# A nanobody against a helical face of beta-lactamase

How does a binder hold a surface where oily and charged side chains lie side by side? Burying aromatic rings and methionine can pay well, but every amide or carboxylate stripped of water needs a new partner. That was the problem posed by this largely helical site on a beta-lactamase from Campylobacterales.

The target, possibly a single domain of the protein: MLSEAIAFYNQNEFAKALPIFQKLANEKNSEAQFYLGMMYENGEGVFCNIETAKSWYRKASRGRNPDADFRLQSIDQKTNCRC

The starting nanobody: QVQLVESGGGSVQAGGSLRLSCAASGNTSSIKAWGWFRQAPGKEREGVAALFLVLGSTYYADSVKGRFTVSLDNAKNTVYLQMNSLKPEDTALYYCAASTLRYVPLYSLESNMDYWGQGTQVTVSA

Co-folded model of the target and the binder:
Amino acid sequence: MLSEAIAFYNQNEFAKALPIFQKLANEKNSEAQFYLGMMYENGEGVFCNIETAKSWYRKASRGRNPDADFRLQSIDQKTNCRC
Amino acid sequence: QVQLVESGGGSVQAGGSLRLSCAASGNTSSIKAWGWFRQAPGKEREGVAALFLVLGSTYYADSVKGRFTVSLDNAKNTVYLQMNSLKPEDTALYYCAASTLRYVPLYSLESNMDYWGQGTQVTVSA
């Protein structure tokens, strides 16, 4: 399920990726939580919401996802997505 | 298909600077991430820096943070690596790489690159 959602995400098929990431993220999959955070940060298949993105990234970081740590360190420097 | 050609390598003394260039040709609009990698003799290739176009952010390995800067000239389809305060430990063959993925996970950065240059040598003498 996770690899399928990542493939949809990389093909810009956000409507197909979102429900899979949401299910896995609710099941505490830290990689799915990370991708869901990116979708909210960039408004991909959802309205952009930086606070929701940070919330998902924090959950992924608690699951020891290193990419979430990278995004949390960088998110205030990003200027290309403002809701 | 995308072709990548690095240039700008050479020899410098410790404390010096070099700027590497990586020019892309072909289907360059498909590129969504750029990476710089290096391989020292007898060592595995390691990621040095990445530029994630979708996120609009950059990654640097801890060993080069504050010394190296990656940048992109979209008009020229060329990514640069500015290397300052060079150390003998920076001696390596430097590679440019590119990916079509919207995001490349950091611990699989190398394996998810779709296109690779041939490398350019950087030698830093004490």

Every structure and outcome here was a computed prediction, not a laboratory measurement. Numbering ran sequentially along each chain rather than by an antibody scheme. Each trial edited the binder's best version so far, the parent sequence, and was compared with it.

## The loops around the target's Phe70

We began with L53V+L106Y. The binder's Leu53, in CDR2, had no steady target contact, while Leu106, in CDR3, packed against the target's Asp67 and Phe70 and made a backbone hydrogen bond to Asp67. When the pair was introduced, predicted binding declined sharply, and no reliable pose emerged. Tyrosine may have been too bulky there, though either edit could have been responsible.

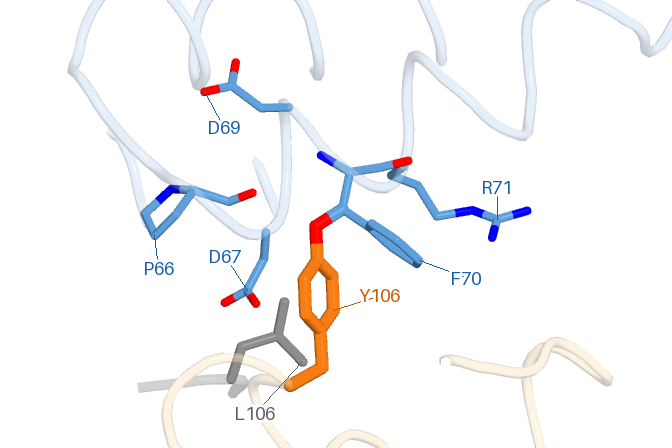
L106Y near the target's Asp67 and Phe70, with the old side chain gray, the new one orange and target residues blue. Dashes in these pictures mark polar contacts in a single prediction; only those that persist from model to model count as bonds in the text.

Next came V54I+E110V. Val54, in CDR2, grazed the target's Asn42 and Glu44; Glu110, in CDR3, had no stable contact. Grafting these onto the parent sequence improved its predicted grip, and both were carried forward. Ile54 additionally brushed the target's Arg82, while Val110 stayed clear of the target. Such small contact changes hardly explained the gain.

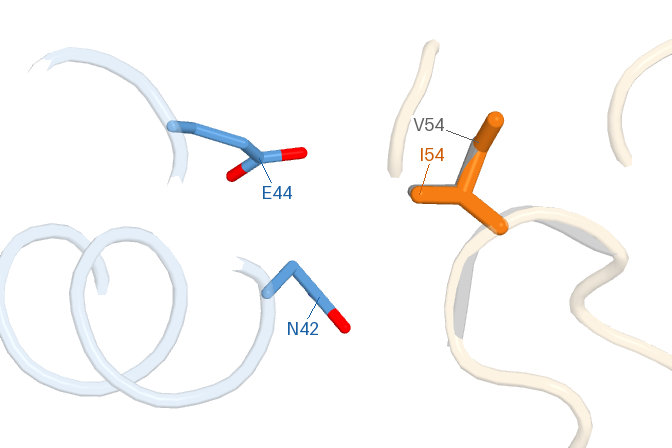
V54I beside the target's Asn42 and Glu44.

G56S+S57R altered CDR2, where Gly56 lightly touched the target's Arg82 and Ser57 hydrogen-bonded to its Arg71. The change hurt predicted binding badly. Ser56 made no steady contact, and Arg57 lay against the target's Phe70 and Ser74. The binder's Leu55 also lost its packing on Met38 and a backbone hydrogen bond to Arg82. A long cation near the target's arginines may have displaced the loop.

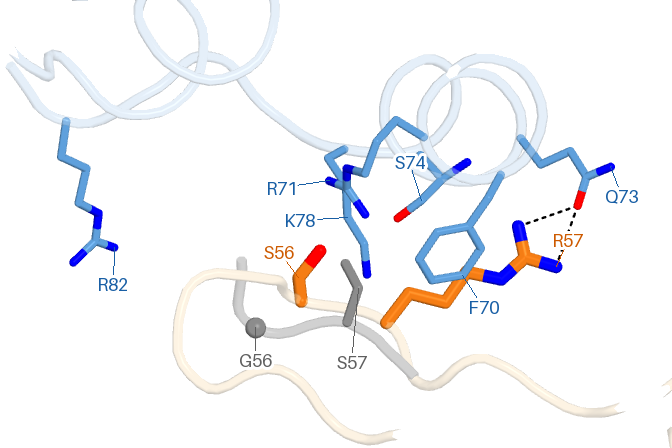
G56S+S57R near the target's Phe70, Arg71, Ser74 and Arg82.

G56D+S57A replaced the same glycine by Arg82 and the same serine bonded to Arg71. This variant seemed, in the model, to bind more strongly, and it became the parent sequence. Ala57 packed on the target's Phe70, and Asp56 only skimmed Arg82. In CDR3, Tyr107 traded a hydrogen bond to the target's Glu31 for packing on Pro66. The serine's bond was evidently dispensable; a methyl group beside a ring and an acid near arginines were both plausible contributors.

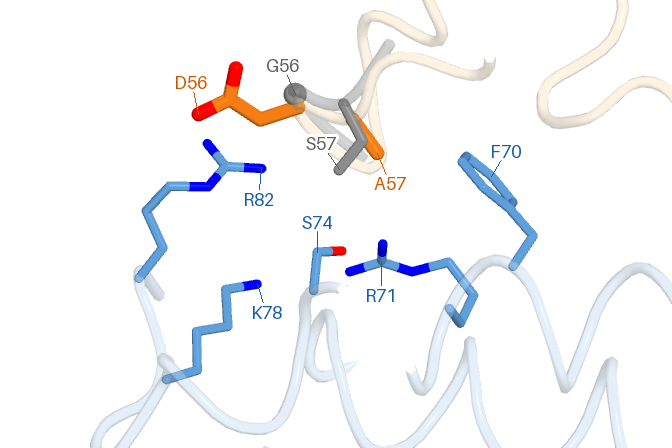
G56D+S57A near the target's Phe70, Arg71 and Arg82.

## The patch from the target's Tyr9 to Glu44

L101S edited a CDR3 leucine that rested on the target's Asn10. Introduced into the binder, it gave a lower predicted affinity. Serine barely reached Asn10, and the binder's Tyr107 swung from Pro66 back to Glu31. The short, polar side chain probably covered too little surface.

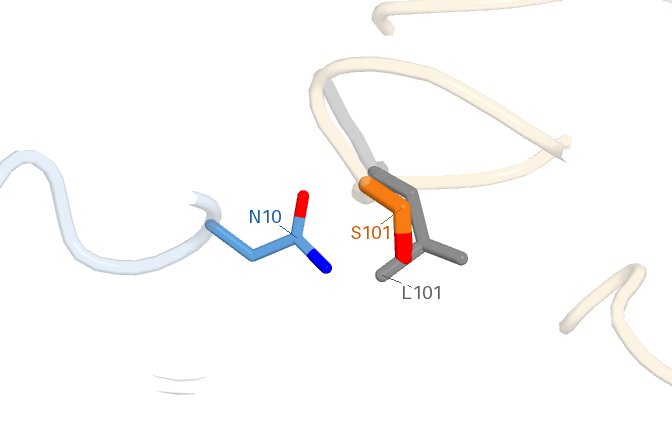
L101S beside the target's Asn10.

I54L+R102Y involved Ile54, which brushed the target's Asn42, Glu44 and Arg82, and Arg102 of CDR3. That arginine packed on the target's Tyr9, Asn10 and Phe14, hydrogen-bonded to Asn12 and, through its backbone, to Asn10, and formed a salt bridge with Glu44. Now, with these edits, predicted binding got much worse, and no pose could be trusted. Losing the arginine's network was the likelier cause, though the pair could not prove it.

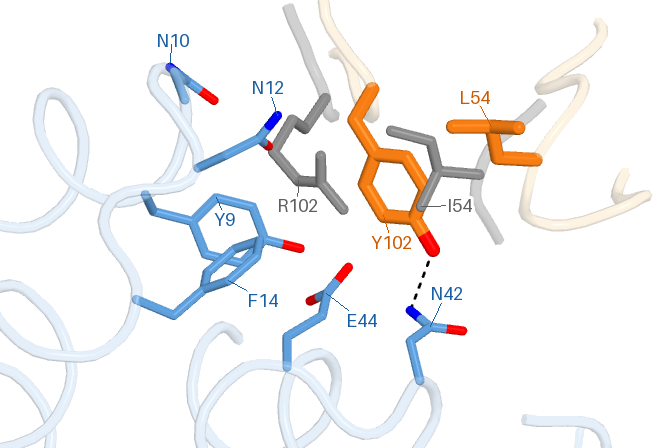
I54L+R102Y near the target's Tyr9, Asn12, Phe14 and Glu44.

In L55I+P105R, the CDR2 leucine had packed on the target's Met38 and Arg71, and the CDR3 proline had grazed Glu31, Tyr35 and Asp67. When these were introduced, modelled binding fell steeply. Arg105 formed a salt bridge with Glu31 and packed on Tyr35 and Asp67, and the binder's Tyr107 bonded to the backbone of the target's Arg64. But Ile55 left Arg71 and only skimmed Met38 and nearby residues. The new bonds apparently could not repay poorer packing, the loss of proline's rigidity, or both.

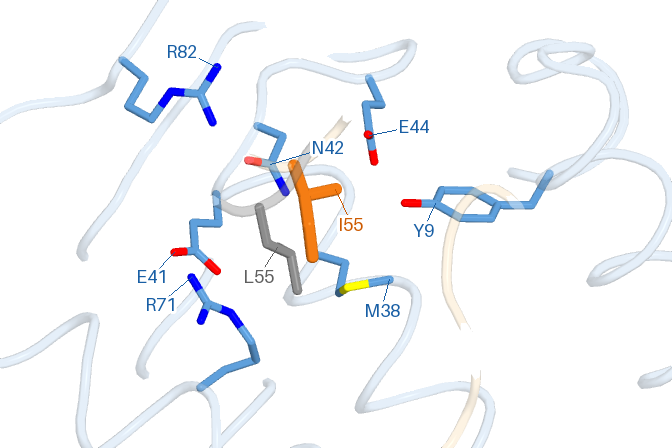
L55I near the target's Met38, Asn42 and Arg71.

R102Y then appeared alone, replacing the arginine that linked the target's Tyr9, Asn10, Asn12, Phe14 and Glu44. Grafting it on greatly loosened the predicted grip and left no dependable pose. This edit was therefore damaging by itself, presumably because a neutral ring could not pair with Glu44 or copy the guanidinium's hydrogen bonding.

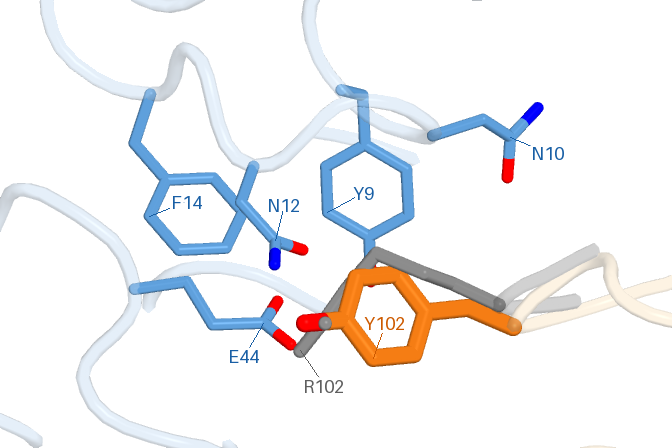
R102Y, laid onto the earlier design's pose, near the target's Asn12, Phe14 and Glu44.

L101Q returned to the leucine lying on the target's Asn10. The change hurt predicted binding. Glutamine still packed on Asn10, so lost contact was no explanation. Taken with serine, it suggested a preference for a nonpolar side chain, which costs less to remove from water.

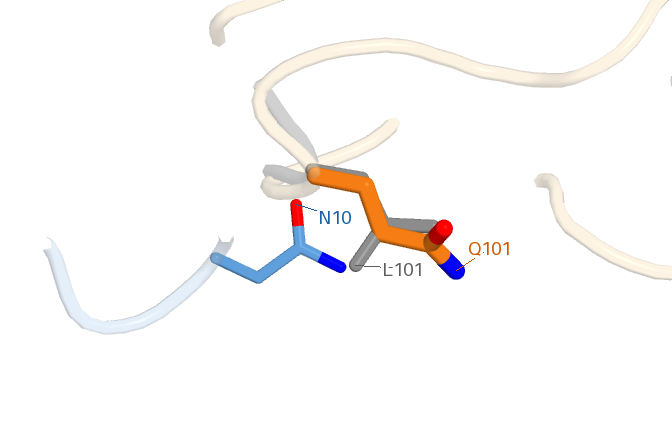
L101Q beside the target's Asn10.

R102W put tryptophan in place of the arginine that lay on the target's Tyr9 and Phe14 and paired with Glu44. This variant seemed, by prediction, to bind far more weakly, and its placement was uncertain. Aromatic neighbours were apparently no reason to supply another ring.

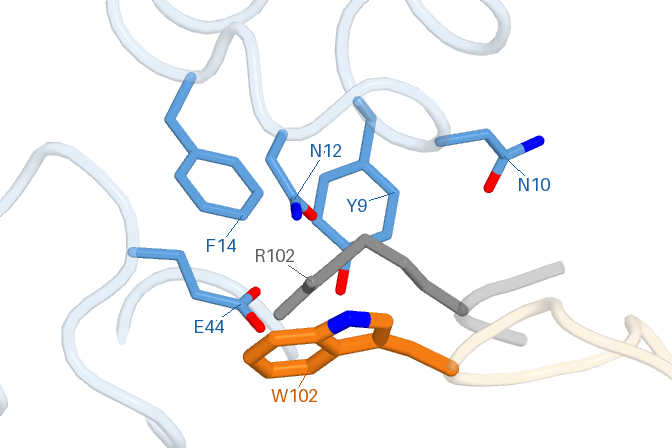
R102W near the target's Tyr9, Phe14 and Glu44.

Y59F+R102K swapped that same networked arginine along with CDR2's Tyr59, which packed on the target's Phe70. Introduced together, they gave a severely compromised predicted affinity. Phe59 stayed on Phe70, and the binder gained packing from Asp56 to Arg82 and from Tyr103 to Phe70. Lysine kept the Glu44 salt bridge but lost the arginine's other contacts. Charge alone seemed insufficient without the flat guanidinium, although Y59F was never tested separately.

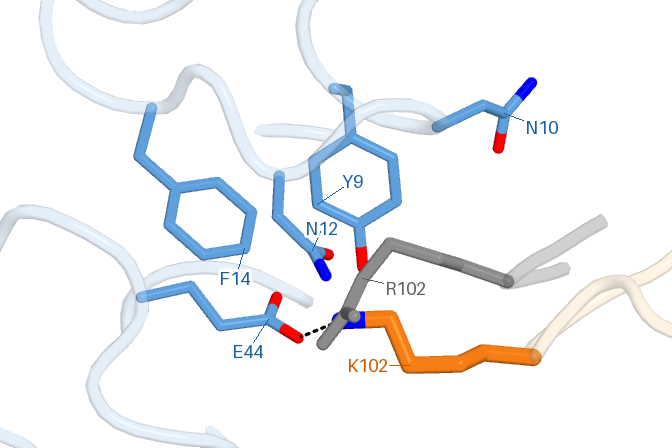
R102K near the target's Asn10, Asn12 and Glu44.

## The face from the target's Met38 to Pro66 and Arg71

L55F+L106V changed the leucine on the target's Met38 and Arg71 and the leucine on its Asp67 and Phe70. With this pair, predicted binding got far worse. Phe55 kept its partners and added Glu41, while the binder's Ile54 settled against Asn42. Val106 retained the backbone bond to Asp67 and touched Pro66 but no longer packed on Phe70. Valine's shorter reach was a plausible cause.

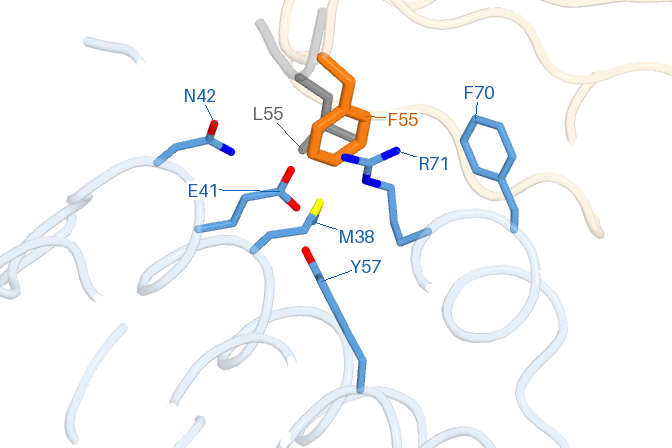
L55F near the target's Met38, Glu41 and Arg71.

D56Y+Y59D replaced the aspartate grazing the target's Arg82 and the tyrosine resting on its Phe70. When they were introduced, computed binding dropped sharply, with no credible pose. An acid would make a poor cover for Phe70, though the bulk added at position 56 could also have mattered.

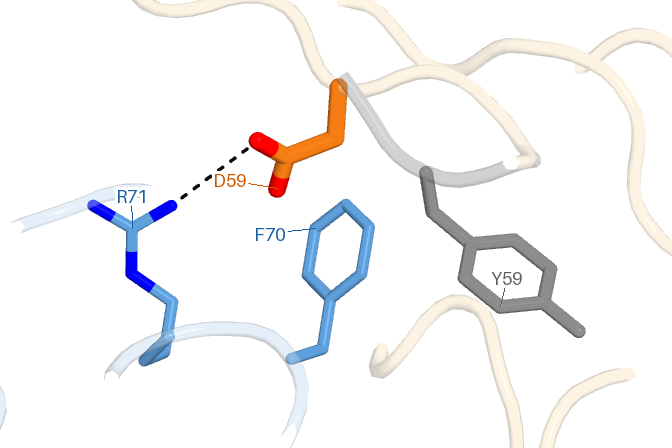
Y59D near the target's Phe70 and Arg71.

L55F+Y107R combined edits to the leucine on the target's Met38 and Arg71 and the tyrosine on its Pro66. Grafting them on left the predicted grip about unchanged, and the parent sequence stayed. Phe55 again added Glu41, now with a backbone bond to Arg82. Arg107 packed on Pro66 and bonded to the backbone of Arg64, and the binder's Leu106 also reached Pro66. Phenylalanine could thus be accommodated, which cast more suspicion on L106V earlier.

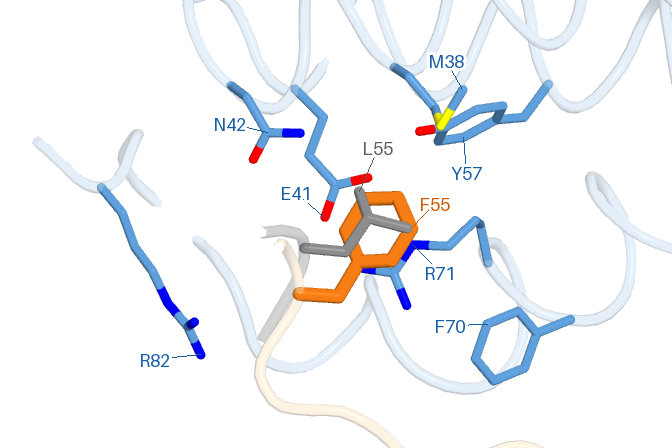
L55F near the target's Met38, Glu41, Arg71 and Arg82.

Y107R by itself replaced the tyrosine lying on the target's Pro66. The change helped predicted binding and was carried forward. Arginine also packed on Pro66, this time without the Arg64 bond, so the contacts did not explain the improvement. The comparison did imply that L55F had cancelled the benefit, despite touching more of the target.

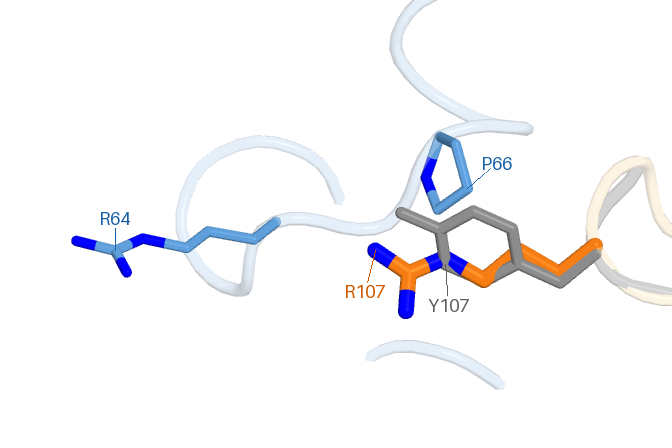
Y107R beside the target's Arg64 and Pro66.

L55I+L106A again edited the leucines covering the target's Met38 and Arg71, and its Asp67 and Phe70. This variant seemed to bind much less strongly in the prediction, which settled on no clear pose. Branching near the backbone at one position and truncation at the other may each have spoiled the packing.

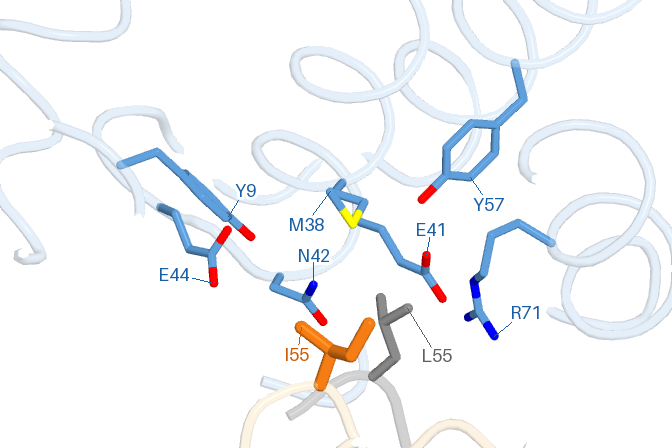
L55I near the target's Met38 and Arg71.

P105R+L106V altered the proline brushing the target's Tyr35 and Asp67 and the adjacent leucine on Asp67 and Phe70. Introduced into the binder, they gave a much poorer predicted affinity and no reliable pose. Both had featured in unfavourable pairs before; together they may have disturbed the stretch of CDR3 facing Asp67.

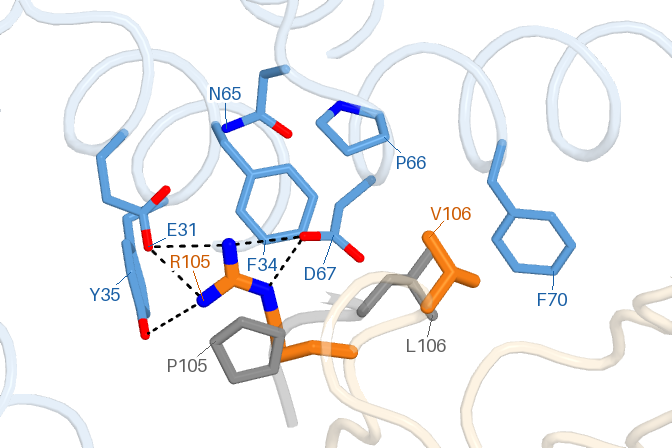
P105R+L106V near the target's Glu31, Tyr35, Asp67 and Phe70.

Y103M edited a CDR3 tyrosine that packed on the target's Phe34, Met38 and Asp67 and hydrogen-bonded to Asp67. Here predicted binding got worse. Methionine kept the packing partners but lost the hydrogen bond, and a new backbone bond from the binder's Leu55 to the target's Arg71 did not compensate. Tyrosine probably suited this spot by offering both a ring and a hydroxyl.

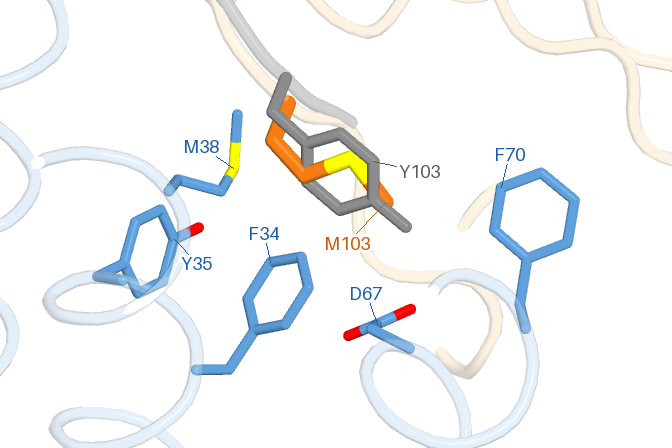
Y103M near the target's Phe34, Met38 and Asp67.

## The whole interface

The best design carried V54I+G56D+S57A+Y107R+E110V. It was predicted to bind far better than the starting nanobody, with a confidently modelled interface.

Its sequence: QVQLVESGGGSVQAGGSLRLSCAASGNTSSIKAWGWFRQAPGKEREGVAALFLILDATYYADSVKGRFTVSLDNAKNTVYLQMNSLKPEDTALYYCAASTLRYVPLRSLVSNMDYWGQGTQVTVSA

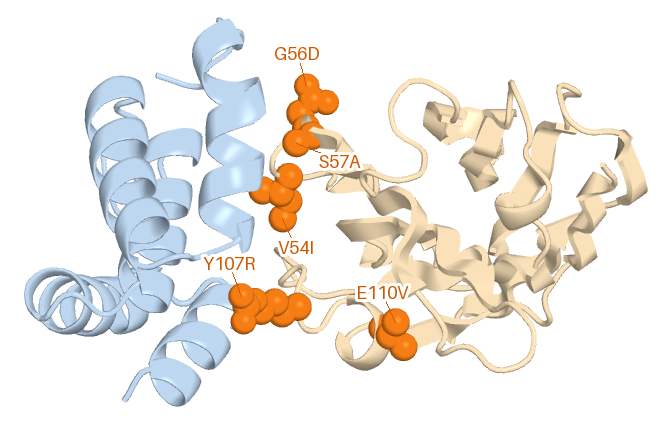
The final complex, with the target pale blue, the binder pale orange and side chains differing from the start as orange spheres.

So what did this target want? The predictions favoured a binder anchored by CDR3: arginine at 102 for the target's patch of rings, amides and Glu44, tyrosine at 103 to cover Phe34 and Met38 while bonding to Asp67, and nonpolar leucine at 101 over Asn10. They also favoured keeping the target's Phe70 covered by the binder's Phe52, Ala57, Tyr59 and Leu106, and its Met38 and Arg71 by Leu55, though that evidence came from contacts and paired edits.

The predicted gains lay around this core, with arginine at 107 the only one credited to a single edit. The predictions argued against aromatics or lysine at 102, polar residues at 101 and methionine at 103. Less certainly, they disfavoured arginine at 57 or 105, an acid at 59, and replacing the leucines at 55 and 106.